Designing a minibinder against a Frateuria YciI family protein

A methionine stands out from an alanine-rich helical surface on the target, a YciI family protein from Frateuria (the sequence may cover just one domain). Its long, flexible side chain lies among much smaller ones, and the site continues onto a neighboring strand. The binder is a 70-residue minibinder. All structures here are computed, and every gain or loss in binding is likewise a prediction, with no measurement behind it.

Target sequence: MSDPGLPHVLVVYEPAEGYPRGTPAQVAEALAAMPAMALHMARLGEAAARGDVLLGGPVSAIGDGLPRGGMVVFRGREAADVVAFVEDDPVVREGIERARVYRFAPAPGMHGSVDAS

Starting binder: MKNWFAVPVPDDEDGDGGNFRFVFRPLRTRRQIRRAIRRLRRLERRKKDDELAVFFIVFLIAMLRNKLKQ

Modelled complex:
């Protein structure tokens, strides 16, 4: 934990004009081949290693079957710093994904463990 | 450019039952990369009915395979 007094910030990444099309497997492979996506993942990995990330992962709409972008909840960072971080992200700058940034306030008692079961 | 990857590692004490957690870590050797791929393929089989999990796992495997080509 870097700073418990700083707000949480939710970032939602969504497909933009440069997002690949195809089956989920085709999209996964196309994304994995993009240098911008590799940098995006490295930037998030470094943030997670610093303890700045509460949770994150890919998302999709239920019943749609199409891959979506993802979401990340930051903690211990100012909202303005998170905005700058996402605006500098290669996947955003190259129009592969777009990002929306929200203040996030966890409700008292509404939290649980996240695990890979 | 950094070599950070989301890789599965065994859970603490129990390890049995095939439970994993993900950590971001540098993978510097081809042996480490191949081991991560093997673990992801096992997880993919366990998660085969979860389309989003499979998508993410396939994406991670593809990133690691592309790293092996470098």
């Amino acid at each position: 934990m870097s700073d418990p007094g700083l707000p949480h910030v939710l970032v939602v990444y969504e497909p933009a004009e440069g997002y690949p099309r195809g089956t989920p497997a085709q999209v996964a492979e196309a994304l994995a081949a993009m240098p911008a996506m590799a940098l995006h993942m490295a930037r998030l990995g470094e943030a997670a290693a610093r303890g700045d990330v509460l949770l994150g992962g890919p998302v999709s709409a239920i019943g749609d079957g199409l891959p979506r972008g993802g979401m990340v909840v930051f903690r211990g960072r100012e909202a303005a710093d998170v905005v700058a971080f996402v605006e500098d992200d290669p996947v955003v700058r190259e129009g592969i994904e777009r990002a929306r940034v929200y203040r996030f306030a966890p409700a008292p008692g509404m939290h649980g463990s996240v695990d890979a079961s | 450019m950094k070599n950070w990857f989301a890789v599965p590692v065994p859970d603490d004490e129990d390890g049995d039952g095939g439970n994993f957690r993900f950590v971001f870590r540098p993978l510097r050797t081809r042996r480490q990369i191949r081991r991560a791929i093997r673990r992801l393929r096992r997880l993919e089989r366990r998660k085969k009915d979860d389309e989003l999990a499979v998508f993410f796992i396939v994406f991670l495997i593809a990133m690691l395979r592309n790293k092996l080509k470098q």

At the start, the binder's second helix supplies most of the interface. Its Phe59 lies against target Ala28, Leu31, Ala32, Met37 and that methionine, Met41. Binder Leu52, Phe55, Phe56, Val58, Ala62 and Met63 pack around it, and Asn66 hydrogen-bonds to the backbone of target Ala32. From the binder's strands, Trp4 and Phe24 reach the helix bearing Met41. Each mutant is built on and compared with the reference, the best design so far.

The mutant W4V, R25K, A53L, M63Q ranks level with the starting design. Valine gives up the tryptophan's packing on target Glu46 and Ala49 and only grazes Gly45. Gln63 keeps target Ala32 but loses Ala38 and Met41, while binder positions 25 and 53 stay off the interface. The lost contacts appear dispensable, unless the mutations offset one another. The reference stays.

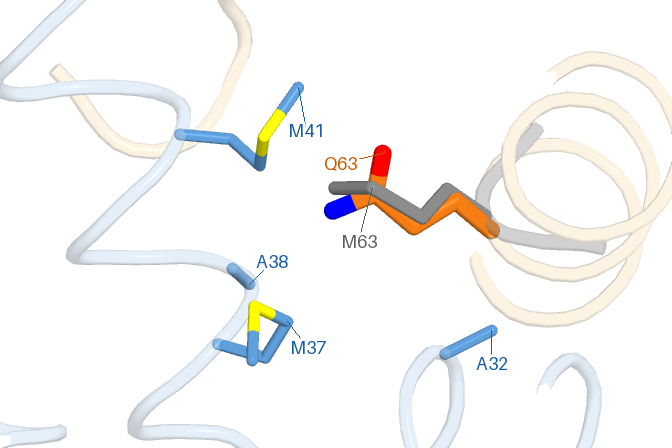
M63Q beside target Ala32, Met37, Ala38 and Met41, with the old side chain gray, the new one orange and target residues blue. Dashes in these pictures mark polar contacts in a single prediction; the text goes by what most predictions agree on, which may be fewer bonds.

L52M is a poorer predicted binder. Methionine keeps the leucine's contacts with target Pro58 and Val59 and adds Ser60 and Pro67, so touching more of the target is no guarantee of improvement. Branched, less flexible leucine may simply fit this strand better.

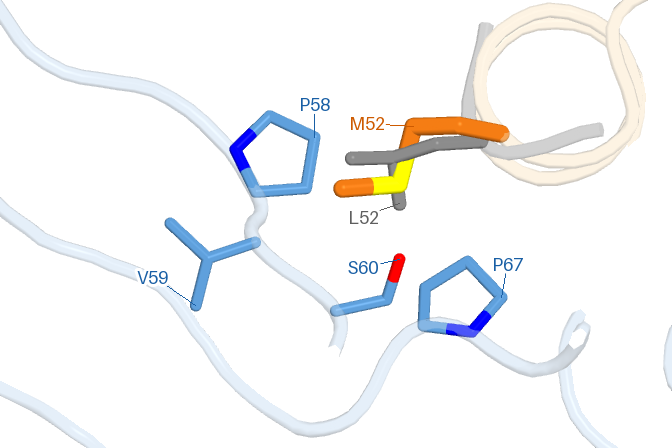
L52M with target Pro58, Val59, Ser60 and Pro67.

A6L ranks higher. The alanine, on the binder's first strand, has no lasting contact with the target, whereas leucine just reaches target Met41, and binder Phe24 now also packs against Leu44. The larger nonpolar side chain probably fills out the hydrophobic edge around the methionine. This mutant becomes the reference.

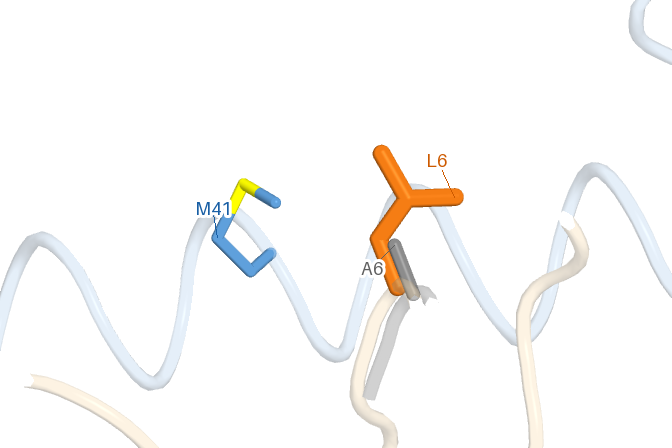
A6L next to target Met41.

The combination E51R, L52D, F55K, F56Y is strongly disfavored by the calculation, which finds no reliable binding mode. In the reference, binder Glu51 brushes target Arg68, Leu52 and Phe56 cover Pro58, and Phe55 lies on Pro24, Val27, Ala28 and Arg68. Placing charges on this largely nonpolar surface is a likely cause, though no single mutation can be blamed.

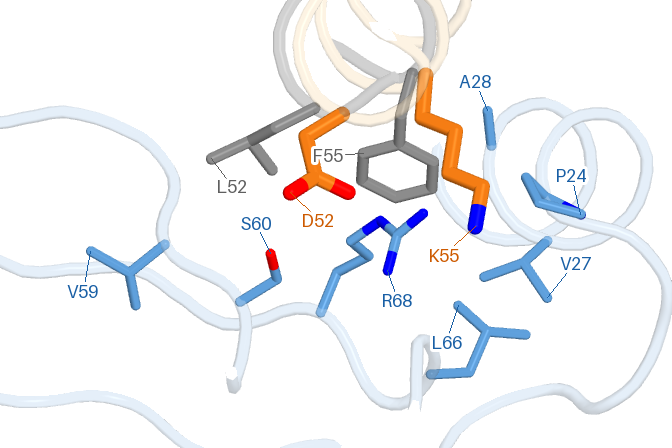
F55K and L52D laid onto the reference pose, near target Pro24, Val27, Ala28, Val59 and Arg68.

With F56M the design ranks lower. Methionine still packs against target Pro58, and binder Leu52 picks up Pro67, so the contacts alone do not explain the drop. Aromatic rings stack well on proline, which may be what methionine cannot reproduce.

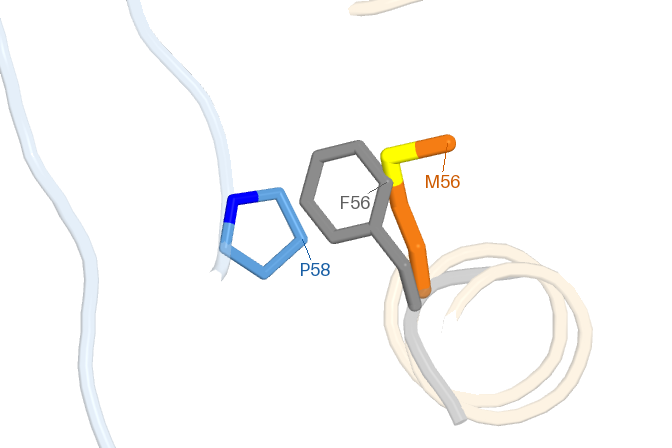
F56M against target Pro58.

W4K, E51P, M63L, R65E together give a much poorer predicted binder, with no trustworthy pose. Binder Trp4 had covered target Ala42, Gly45, Glu46 and Ala49, and Met63 had covered Ala32, Ala38 and Met41; Glu51 was marginal and Arg65 out of contact. Proline could also disturb the binding helix, but these effects cannot be separated.

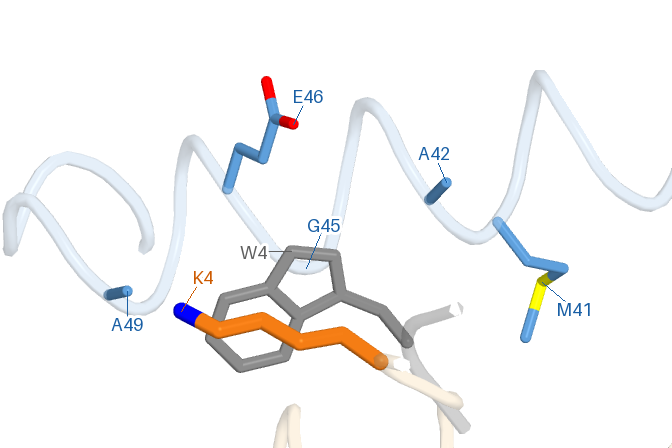
W4K laid onto the reference pose, by target Ala42, Gly45, Glu46 and Ala49.

W4I alone leaves the ranking about where it was. Isoleucine keeps none of the tryptophan's contacts along the target helix, while binder Leu6 settles more fully on Met41. The big ring evidently contributes little that cannot be made up nearby. The reference keeps Trp4.

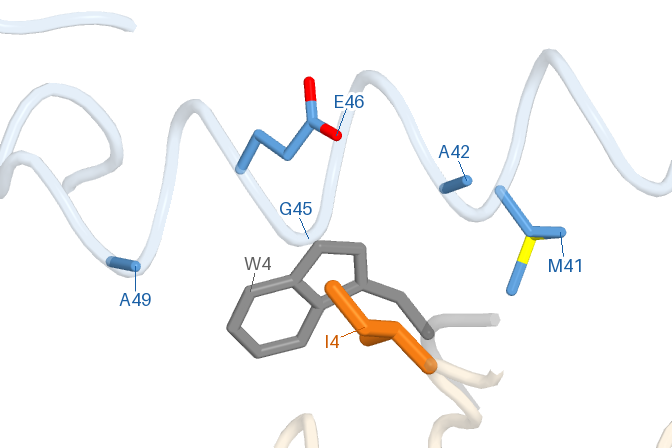
W4I alongside target Met41, Ala42, Gly45, Glu46 and Ala49.

The mutant D11L, R21K, F24L, L60I ranks far lower. Leucine at binder position 24 keeps target Gly45 and Ala48 but no longer reaches Met41 or Leu44. Binder positions 11 and 60 lose faint contacts with target Ser117 and Met41 respectively, Trp4 loses Ala42, and position 21 stays clear. Weaker coverage of Met41 is a plausible explanation, although F24L is not tested alone.

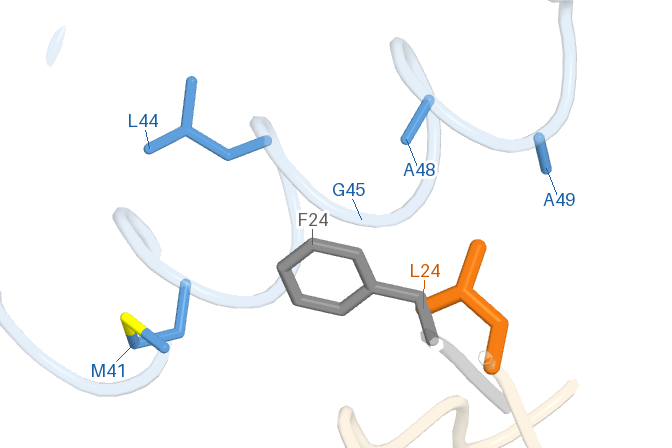
F24L with target Met41, Leu44, Gly45 and Ala48.

G18K is neither favored nor disfavored. This binder loop position has no persistent target contact as glycine or lysine. Binder Leu52 gains target Pro67, to no evident benefit, and the mutation is not kept.

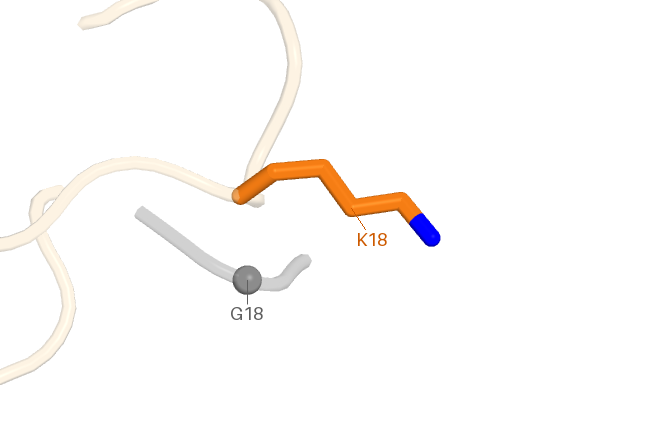
G18K, with no target residue near enough to be drawn.

The calculation strongly disfavors F55R, and the complex can no longer be placed with confidence. Here a single mutation is responsible. The phenylalanine lay across target Pro24, Val27 and Ala28, next to Arg68. Arginine presumably fails to replace that broad nonpolar face, and it also brings a positive charge toward another.

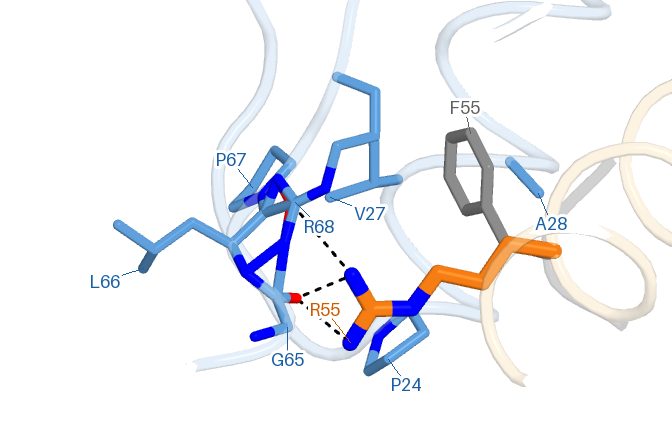
F55R among target Pro24, Val27, Ala28, Pro67 and Arg68.

V58I ranks about the same as the reference. Isoleucine keeps target Ala28 and extends to Ala25, but the extra methylene brings no clear predicted gain, so valine stays.

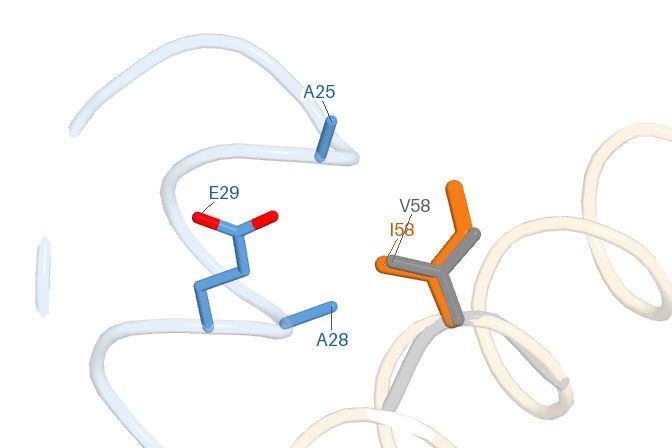
V58I beside target Ala25, Ala28 and Glu29.

R21Q, L52M, F55L, L60F make a far poorer predicted binder that lacks a dependable pose. The mutant alters the binder's packing on target Pro58 and Val59, removes the ring from the Pro24 patch, and enlarges a residue that only skimmed Met41; Arg21 made no contact. Hydrophobicity alone seems insufficient, but since L52M is already unfavorable, the cost of F55L is uncertain.

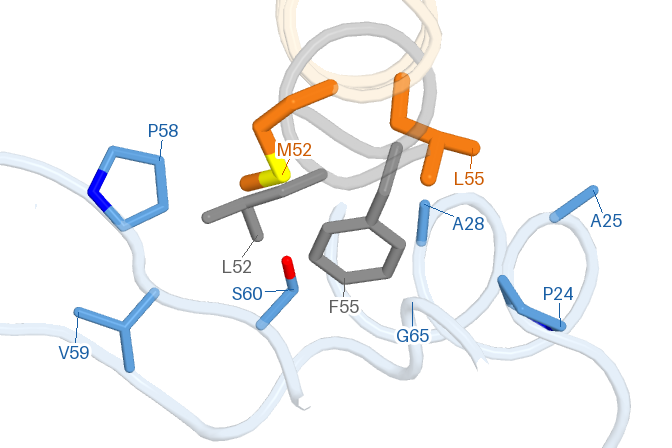
F55L and L52M with target Pro24, Ala28, Pro58 and Val59.

The set W4K, L6Y, L27V, R35E ranks lower. Lys4 leaves the target, and Tyr6 moves from Met41 to take over Gly45, Glu46 and Ala49. Binder Pro8 now meets Met41, while Phe24 loses it; positions 27 and 35 remain out of contact. This suggests that the binder's strands have shifted into a less favorable position on the target helix.

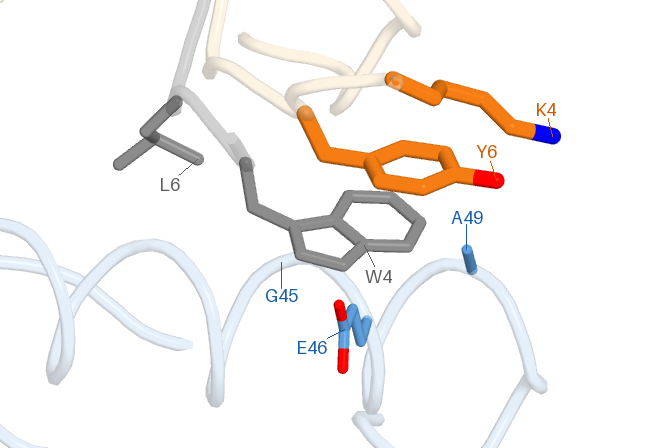
W4K and L6Y near target Gly45, Glu46 and Ala49, with the old binder laid onto the new pose.

R21N, F24Y, F59I, A62W is heavily disfavored, and no convincing complex emerges. Binder Phe24 and Phe59 both packed on target Met41, Ala62 sat against Glu29, and Arg21 was away from the interface. Shrinking the central ring, adding a hydroxyl to the other and forcing tryptophan into an alanine's space could each do harm.

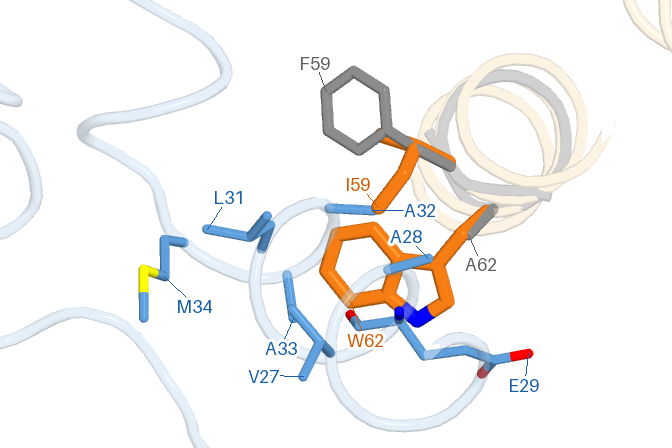
F59I and A62W laid onto the reference pose, by target Ala28, Glu29, Leu31 and Ala32.

R21K, F56L, L60I, N66D also ranks far lower, with its pose uncertain. Beyond the noncontacting position 21 and the light touch of binder Leu60 on target Met41, it removes the ring from Pro58 and changes the hydrogen bond partner of Ala32. If asparagine donates to that backbone carbonyl, aspartate could not do the same, though this remains one candidate among several.

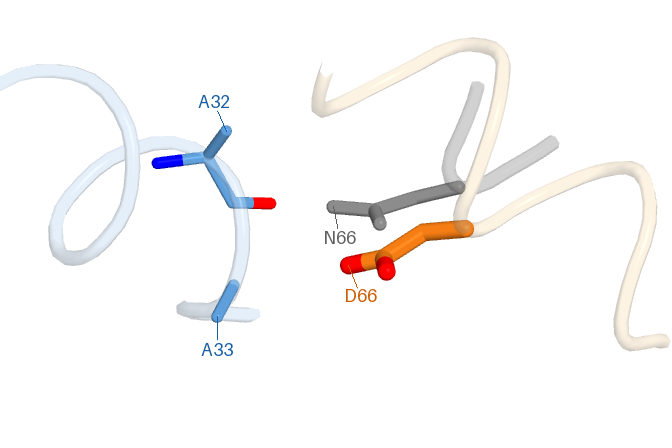
N66D next to target Ala32 and Ala33.

K2S, W4I, G15D, K47N yields a better predicted binder. Ser2 keeps a faint contact with target Ala42 but drops Glu46, Ile4 only grazes Gly45 and Glu46, and binder Leu6 packs properly on Met41. Positions 15 and 47 do not touch the target. W4I alone produced the same Leu6 packing without a gain, so the contacts do not account for this result; the binder's lower positive charge or its loop conformation might. The whole set passes into the new reference.

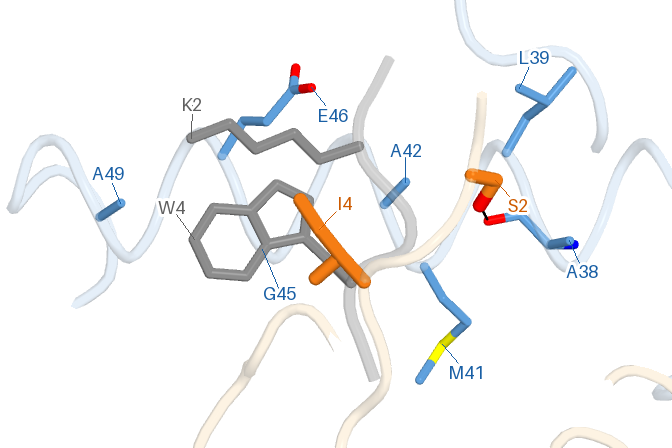
W4I and K2S along target Met41, Ala42, Gly45 and Glu46.

L6I, E51D, L52M, F56E ranks far below this reference and has no credible pose. Binder Leu6 had packed on target Met41, Leu52 on Pro58 and Val59, and Phe56 on Pro58, while Glu51 was free. A carboxylate against proline is a likely liability, compounded by the unfavorable L52M.

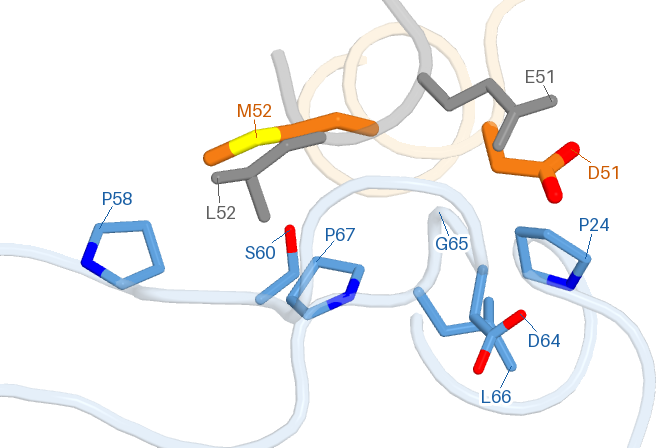
L52M and E51D near target Pro24, Pro58, Ser60 and Pro67.

V58I, in this newer background, again makes no real difference to the ranking. As before, isoleucine adds target Ala25 to the valine's contact with Ala28, and it is not retained.

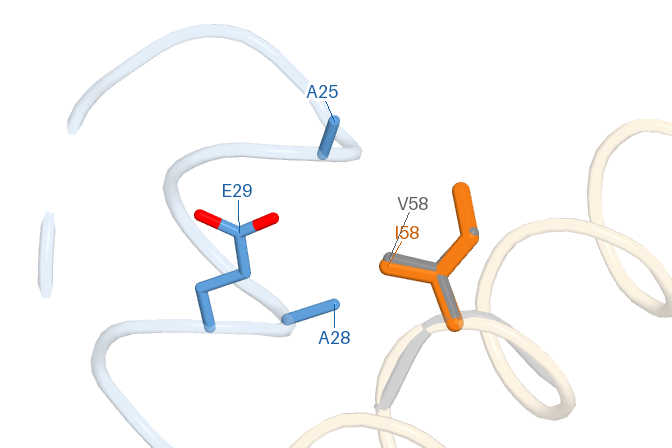
V58I with target Ala25, Ala28 and Glu29.

The best design overall carries K2S, W4I, A6L, G15D and K47N. It ranks far higher than the start and has a confidently predicted interface, with the second helix unchanged in sequence.

Final binder: MSNIFLVPVPDDEDDDGGNFRFVFRPLRTRRQIRRAIRRLRRLERRNKDDELAVFFIVFLIAMLRNKLKQ

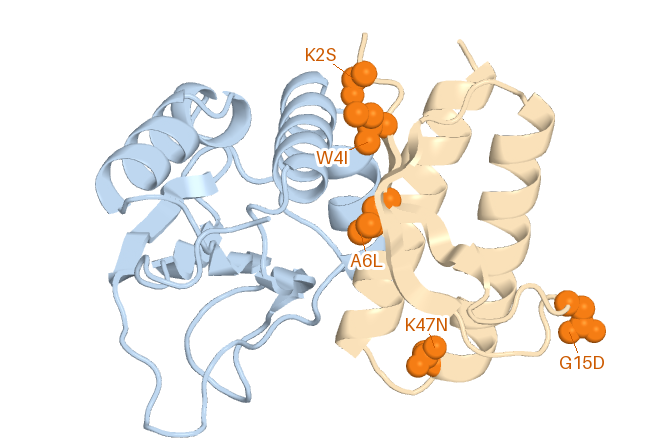
The whole final complex, with the target pale blue, the binder pale orange and side chains that differ from the start as orange spheres.

For this target, the predictions favor a continuous nonpolar face that surrounds Met41 and covers the proline-containing patches nearby. Single mutations support leucine at binder position 6 against Met41, phenylalanine at 55 over Pro24, Val27 and Ala28, phenylalanine at 56 on Pro58, and leucine at 52 on Pro58 and Val59. Binder Phe24 and Phe59 complete the packing on Met41, with small Ala62 against Glu29 and Asn66 bonded to the Ala32 backbone, though these were changed only in combinations. Binder Met63 also meets Met41 but may be replaceable, position 58 accepts valine or isoleucine, and position 4 needs no tryptophan. The calculation argues against arginine at 55 and methionine at 52 or 56, and, less directly, against other charges or smaller replacements for the aromatic rings on this face.